Student: The target is the hydrogenase maturation factor HypA from Rhodothermus: MHELSIARELVRLIEAEARRAGARRVRSARVVLGARSHVSAEILQFYVTHLLDPEGPAAGLVLTCERQPMRFRCGPCRIDYEPSETDWRCPRCGRIGELLETGDEVFLESLEIECAPQPNT

The starting minibinder is: SAEELRRLAEEALAARRRGDLERYRRVLREFKRALREDREPGPEIVVVVLPVDVEPNGGNPNRKRIYRRAYLFLRSSPLREYVVRRLSRQ

Folding the sequences together gives this model.
Amino acid sequence: MHELSIARELVRLIEAEARRAGARRVRSARVVLGARSHVSAEILQFYVTHLLDPEGPAAGLVLTCERQPMRFRCGPCRIDYEPSETDWRCPRCGRIGELLETGDEVFLESLEIECAPQPNT
Amino acid sequence: SAEELRRLAEEALAARRRGDLERYRRVLREFKRALREDREPGPEIVVVVLPVDVEPNGGNPNRKRIYRRAYLFLRSSPLREYVVRRLSRQ
């Protein structure tokens, strides 16, 4: 449901970052999708492809989407673990750990760009 | 509408998976038209850019990777404050 709004804003961010960096081309962007975000990677990729300025530096970029599960840390056991939505207990000691990742986040992590020598540097 | 655009996107992707290129191209044209004509504002997305160190070039002098952590939240989402607080503790 929200993929279109997310895609429009993501495109705005990518194009703004390309301008700020003086990029000749944006080859790829890496986005992290929380496993609980309800955002389809395939739909998001399709929207971004067709929202990007076709004459801009980011046209044709590869959008990589990585799912990020909910994650906890058990301090006593010194492990990080992925709980289920119904059982947040550490698999080693049975205590509920510290929440590290909710799994609801969506974020742009990085861009891979091409730069050309700038005559005005 | 956002609902129509999603339906068209799903249909186009399904056609592509089947190798039905004629249908794919037709649905894609409809999608692009609907996309240009869409003027309905969607839910507002708030962007929070967190300071992270930028990695230097990855070995190729003509290419580099810029690390920019930019979170996208619905304006109504309570997650924004939670994420900022968690990362500030690190």
């Amino acid at each position: 449901m929200h993929e279109l709004s997310i895609a429009r804003e993501l495109v705005r961010l990518i194009e703004a970052e390309a301008r700020r960096a003086g990029a000749r081309r944006v080859r790829s962007a890496r986005v992290v999708l929380g496993a609980r975000s309800h955002v389809s990677a395939e739909i998001l990729q399709f929207y971004v492809t067709h929202l990007l300025d076709p004459e801009g530096p980011a046209a044709g970029l590869v959008l990589t989407c990585e799912r990020q599960p909910m994650r906890f840390r058990c301090g006593p056991c010194r492990i990080d673990y992925e709980p289920s939505e119904t059982d947040w207990r550490c698999p080693r000691c049975g205590r509920i750990g510290e929440l590290l990742e909710t799994g609801d986040e969506v974020f742009l992590e990085s861009l891979e760009i091409e730069c050309a020598p700038q005559p005005n540097t | 509408s956002a609902e129509e655009l999603r339906r068209l996107a799903e249909e186009a992707l399904a056609a592509r998976r089947r190798g039905d290129l004629e249908r794919y191209r037709r649905v894609l044209r409809e999608f692009k038209r609907a996309l240009r004509e869409d003027r309905e504002p969607g839910p507002e997305i708030v962007v929070v850019v967190l300071p992270v160190d930028v990695e230097p070039n990855g070995g190729n002098p003509n290419r580099k990777r810029i690390y920019r952590r930019a979170y996208l939240f619905l304006r109504s989402s309570p997650l924004r404050e939670y994420v900022v607080r968690r990362l500030s503790r690190q």

Where do they meet?

Tutor: The binder's first two helices cover target Phe46, Tyr47 and His50. Its strands pair with the target strand from Val106 to Ile113, and its third helix lies near target Leu99 to Glu105. The structures, and every verdict on binding, come from computation rather than experiment. Each step is compared with the parent sequence, the best design so far.

Student: What does E10R+R63Y do?

Tutor: Predicted binding is essentially unchanged, so the parent stays. Binder position 10 only grazes target Ile43 with either residue. Tyr63 gives up a salt bridge to target Glu114 but also removes a positive charge beside target Arg27, and these effects may cancel.

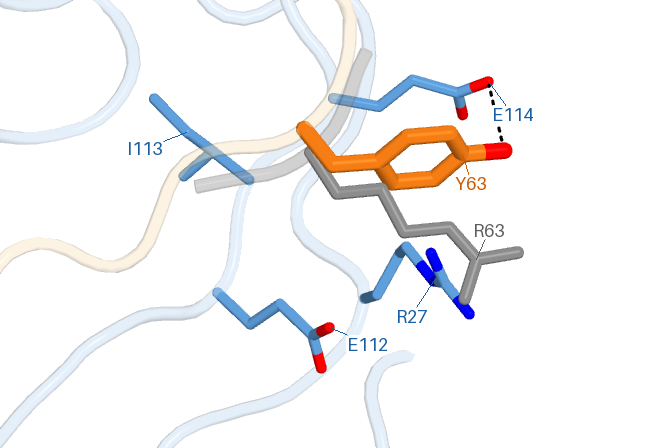
R63Y near target Arg27 and Glu114, with the old side chain gray, the new one orange and target residues blue. Throughout, dashed lines are the polar contacts of just the one model drawn; a bond that most other predictions lack is treated as absent in the text.

Student: And L13Q+R86N?

Tutor: That pair is predicted to bind worse and is dropped. Gln13 adds a hydrogen bond to target Glu42's backbone, but puts a polar group against target Phe46, where leucine probably fits better. Asn86 loses arginine's salt bridges to target Glu101 and Glu105. Either replacement could be responsible.

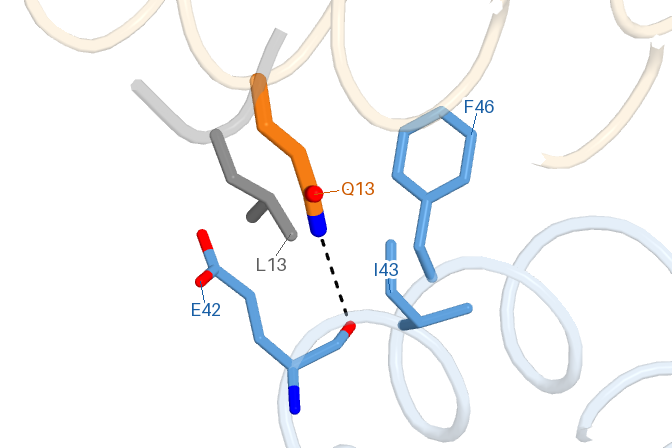
L13Q with target Glu42, Ile43 and Phe46.

Student: What about F31R+Y67F?

Tutor: The modelled interaction gets far weaker, and both are discarded. No reliable pose emerges, so the new contacts are unknown. Binder Phe31 nestles among target Phe46, Tyr47 and His50, and burying a charge there is plausibly costly, though removing binder Tyr67's hydroxyl near target Ser110 may contribute.

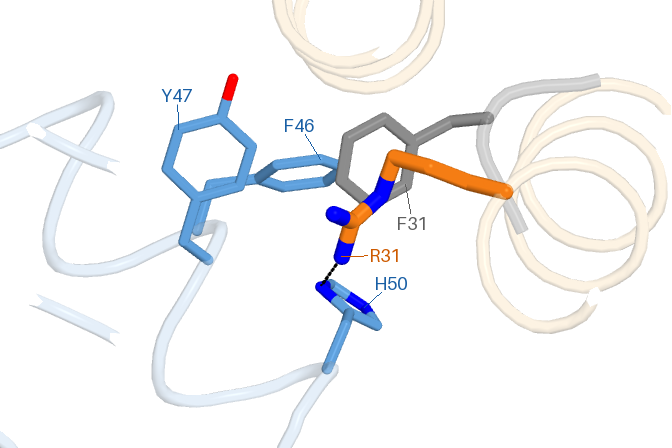
F31R with target Phe46, Tyr47 and His50.

Student: How does E10S+F31Q fare?

Tutor: It is predicted to diminish binding sharply, so the parent stands. Ser10 remains marginal to the interface, while Gln31 keeps target Phe46 but loses Tyr47 and His50. Both large setbacks remove Phe31, suggesting that this aromatic patch wants a large nonpolar partner.

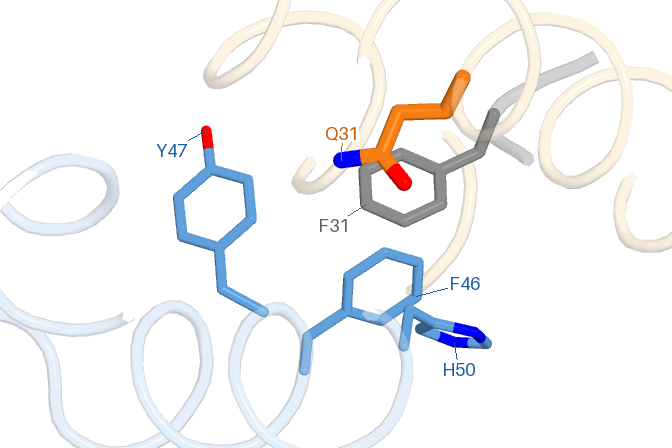
F31Q with target Phe46, Tyr47 and His50.

Student: What happens with N62S+Y82S?

Tutor: The modelled interaction holds about level, and neither is kept. Ser62 preserves the hydrogen bond to target Cys115, which involves only backbone atoms. Ser82 loses tyrosine's contacts with target Leu99 and Thr102, which appear dispensable.

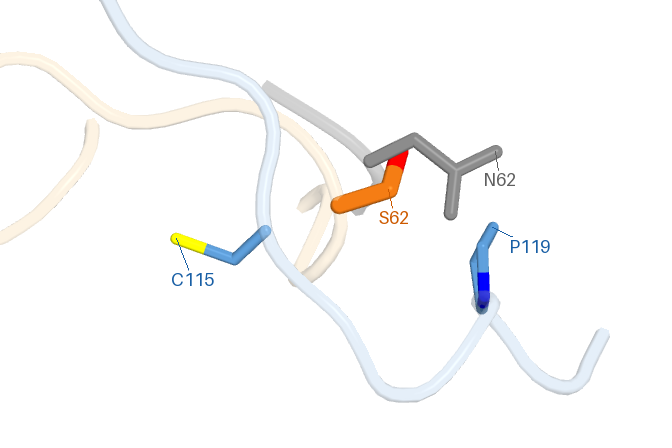
N62S near target Cys115 and Pro119.

Student: And R65N+R68K?

Tutor: Binding is predicted to stay similar, leaving the parent in place. Asn65 loses the hydrogen bond to target Ser110 and the salt bridge to Glu112. Lys68 retains the salt bridge to target Glu17 and the backbone bond to Glu109, without crowding target Arg20, which might compensate.

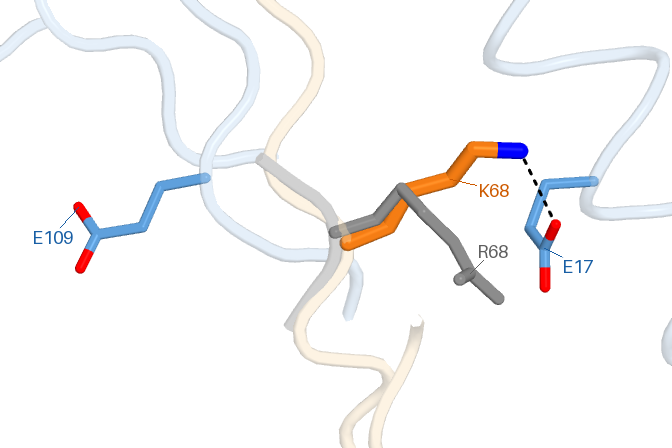
R68K with target Glu17 and Glu109.

Student: What comes of A70L+Y71N?

Tutor: This is predicted to destabilize the complex and is set aside. Leu70 gains contact with target Leu13 and Leu108, while Asn71 hydrogen-bonds to target Glu105 and still touches Phe107. The contacts don't explain the decline; losing an aromatic ring beside Phe107 or crowding at position 70 are possibilities.

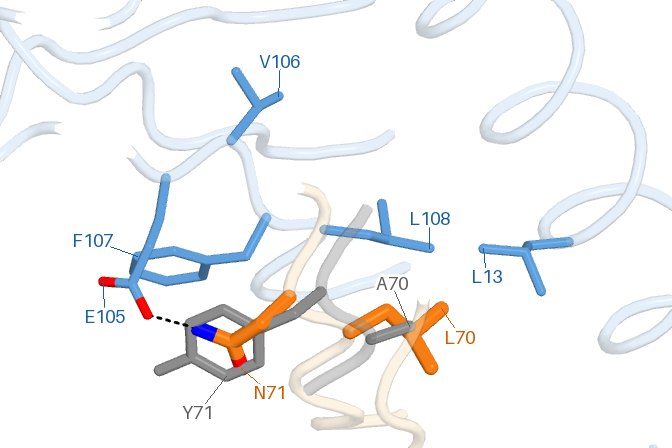
A70L+Y71N with target Leu13, Glu105, Phe107 and Leu108.

Student: How about P43A+R86H?

Tutor: There is no clear predicted change, so the parent remains. Where proline rests against target Ser5, Ala43 makes a hydrogen bond through its backbone and also touches target His2. His86 lies against target Leu100 without arginine's salt bridges. Those bridges seem nonessential, which points tentatively to Leu13 in the earlier L13Q+R86N result.

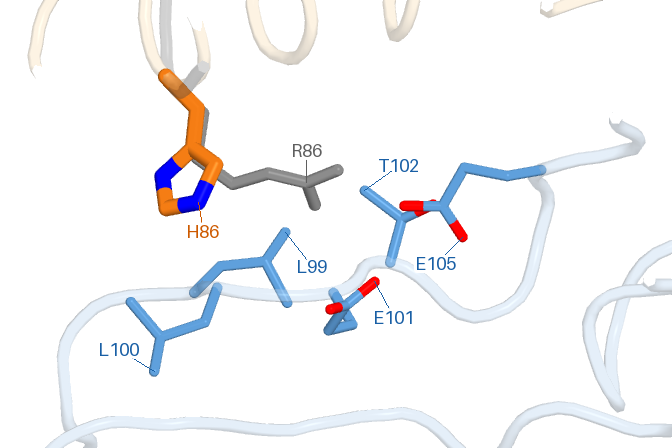
R86H with target Leu100, Glu101 and Glu105.

Student: What does Y67K+V83F give?

Tutor: Predicted binding hardly moves, and neither carries forward. Lys67 trades contact with target Ser110 for a salt bridge to Glu109. Phe83, though bulkier than valine, only brushes target Glu105, and binder Arg86 loses its salt bridges. Gains and losses may balance.

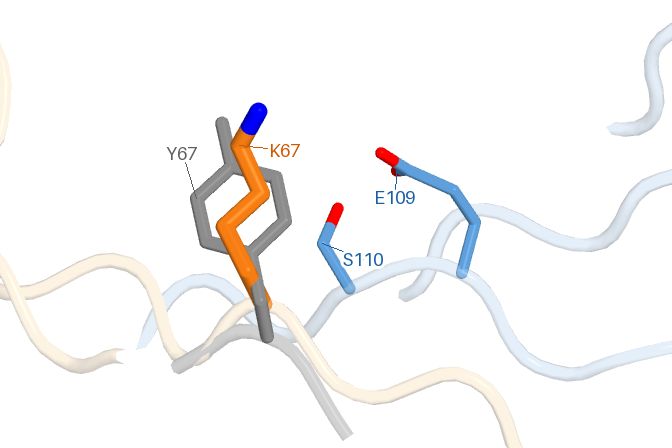
Y67K with target Glu109 and Ser110.

Student: And R6E+N62H?

Tutor: The pair is predicted to weaken binding and is not retained. Glu6 loses arginine's salt bridge to target Glu3, its contact with Ile43 and the hydrogen bond to Tyr47. His62 keeps the backbone bond to target Cys115, so reversing the charge near Glu3 is the likelier cause.

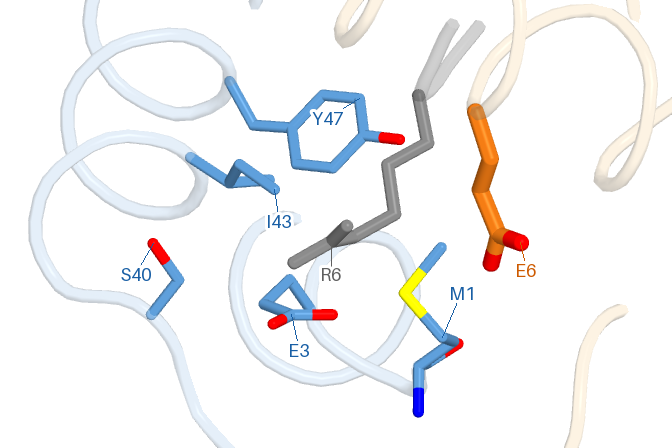
R6E with target Met1, Glu3, Ile43 and Tyr47.

Student: What follows from K64Y+R68V?

Tutor: It is predicted to boost binding and becomes the parent sequence. Tyr64 keeps lysine's contacts with target Ile113 and Cys115, offering them a broad ring. Val68 sacrifices the salt bridge to target Glu17, but avoids repulsion from Arg20 and settles against Leu108 and Glu109. Both preserve the backbone pairing. A better nonpolar fit may explain the gain, though the credit cannot be divided.

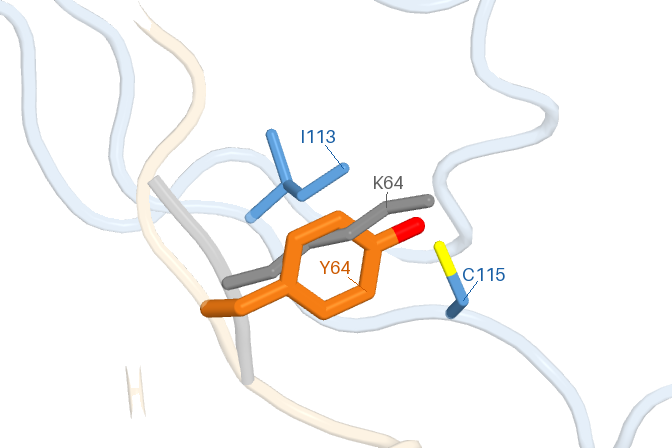
K64Y with target Ile113 and Cys115.

Student: What about V52R+V83T?

Tutor: The modelled interaction gets stronger, and both join the parent sequence. Binder Val52 has no lasting target contact, whereas Arg52 reaches target Glu17 and restores a salt bridge there, despite nearby Arg20. Thr83 resembles valine in size, but its hydroxyl can hydrogen-bond to target Thr102 and Asp104. Either or both may help.

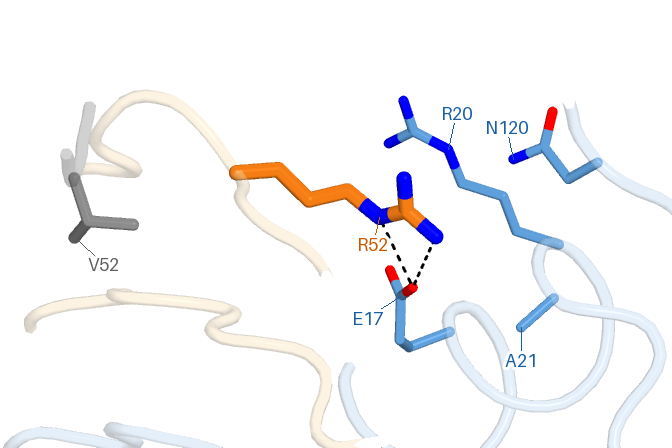
V52R near target Glu17, Arg20 and Ala21, with the old binder laid onto the new pose.

Student: How does L5R+Y71F turn out?

Tutor: It is predicted to bind worse, so neither is adopted. Arg5 leans on target Leu4, while neighbouring binder Arg6 loses its hydrogen bond to target Tyr47. Phe71 keeps tyrosine's contacts with target Glu105 and Phe107. The disturbed first helix could be responsible, but so could the missing hydroxyl, since both variants lacking Tyr71 decline.

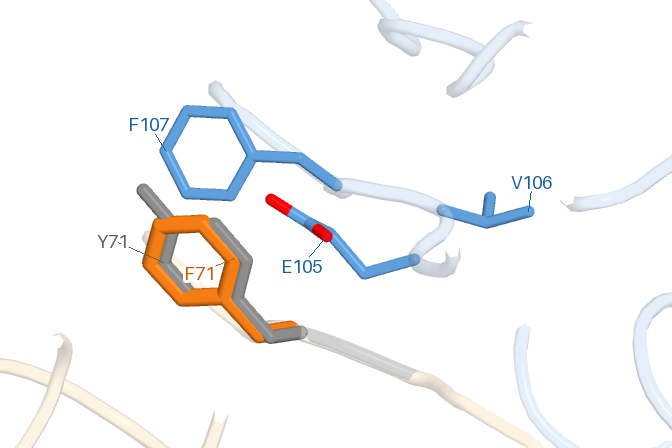
Y71F with target Glu105, Val106 and Phe107.

Student: And N62L+Y64L?

Tutor: Predicted binding is comparable, and the parent is unchanged. Leu62 keeps the backbone bond to target Cys115 and adds contact with Pro117. Leu64 covers target Ile113 and Cys115 as tyrosine does, suggesting that a ring is optional there.

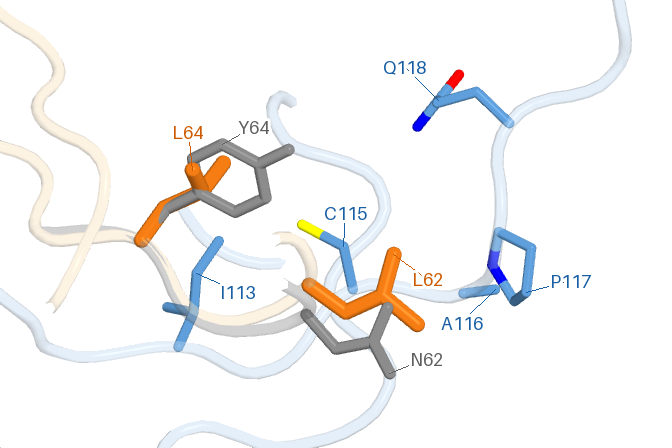
N62L+Y64L with target Ile113, Cys115 and Pro117.

Student: What does R17T+D38Y do?

Tutor: The complex is predicted to be about as stable, so the parent stays. Binder Thr17 loses the salt bridge to target Glu42, and Tyr38 exchanges the one to target Arg8 for contact with Leu4. Perhaps water competes for these charges, limiting their value.

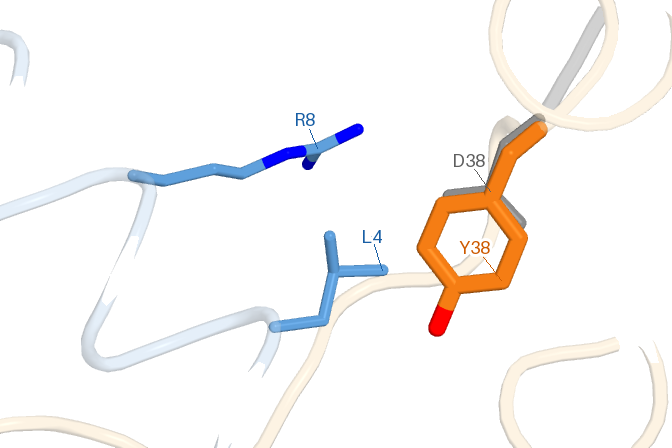
D38Y with target Leu4 and Arg8.

Student: And E10K+R17S?

Tutor: Again the modelled interaction is preserved, with neither carried forward. Lys10 merely skims target Ile43, as glutamate does. Ser17 forfeits the salt bridge to target Glu42, further evidence that it contributes little.

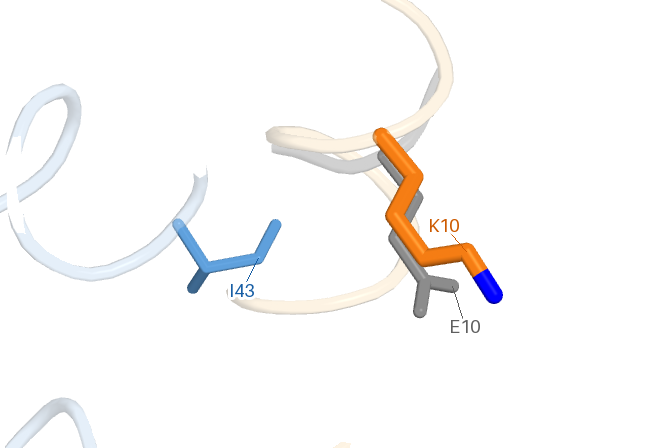
E10K beside target Ile43.

Student: Which design comes out best overall?

Tutor: The one carrying V52R+K64Y+R68V+V83T, which is predicted to bind better than the start and has a confidently modelled interface: SAEELRRLAEEALAARRRGDLERYRRVLREFKRALREDREPGPEIVVVVLPRDVEPNGGNPNRYRIYVRAYLFLRSSPLREYTVRRLSRQ

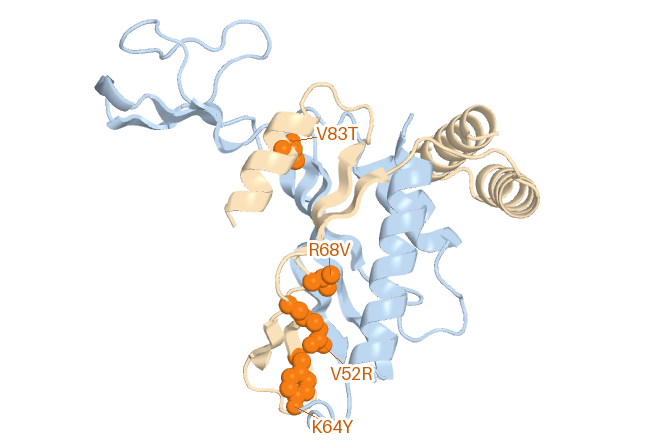
The final complex, with the target pale blue, the binder pale orange and side chains differing from the start as orange spheres.

Student: So what does this target want from a binder?

Tutor: The predictions favor nonpolar cover for target Phe46, Tyr47 and His50, above all from binder Phe31 and probably Leu13, with positive Arg6 near target Glu3. They also favor backbone pairing along target Val106 to Cys115, with tyrosine or leucine at binder position 64, valine at 68, and Ala70 and Tyr71 retained. Binder Arg52 facing target Glu17, and Thr83 facing Thr102 and Asp104, supply matching polar groups. Because replacements come in pairs, these individual roles are inferences.

Binder positions 10, 17 and 62 look permissive. The predictions argue most strongly against a polar or charged residue at 31, and more tentatively against an acid at 6, arginine at 5, glutamine at 13, or replacing Tyr71.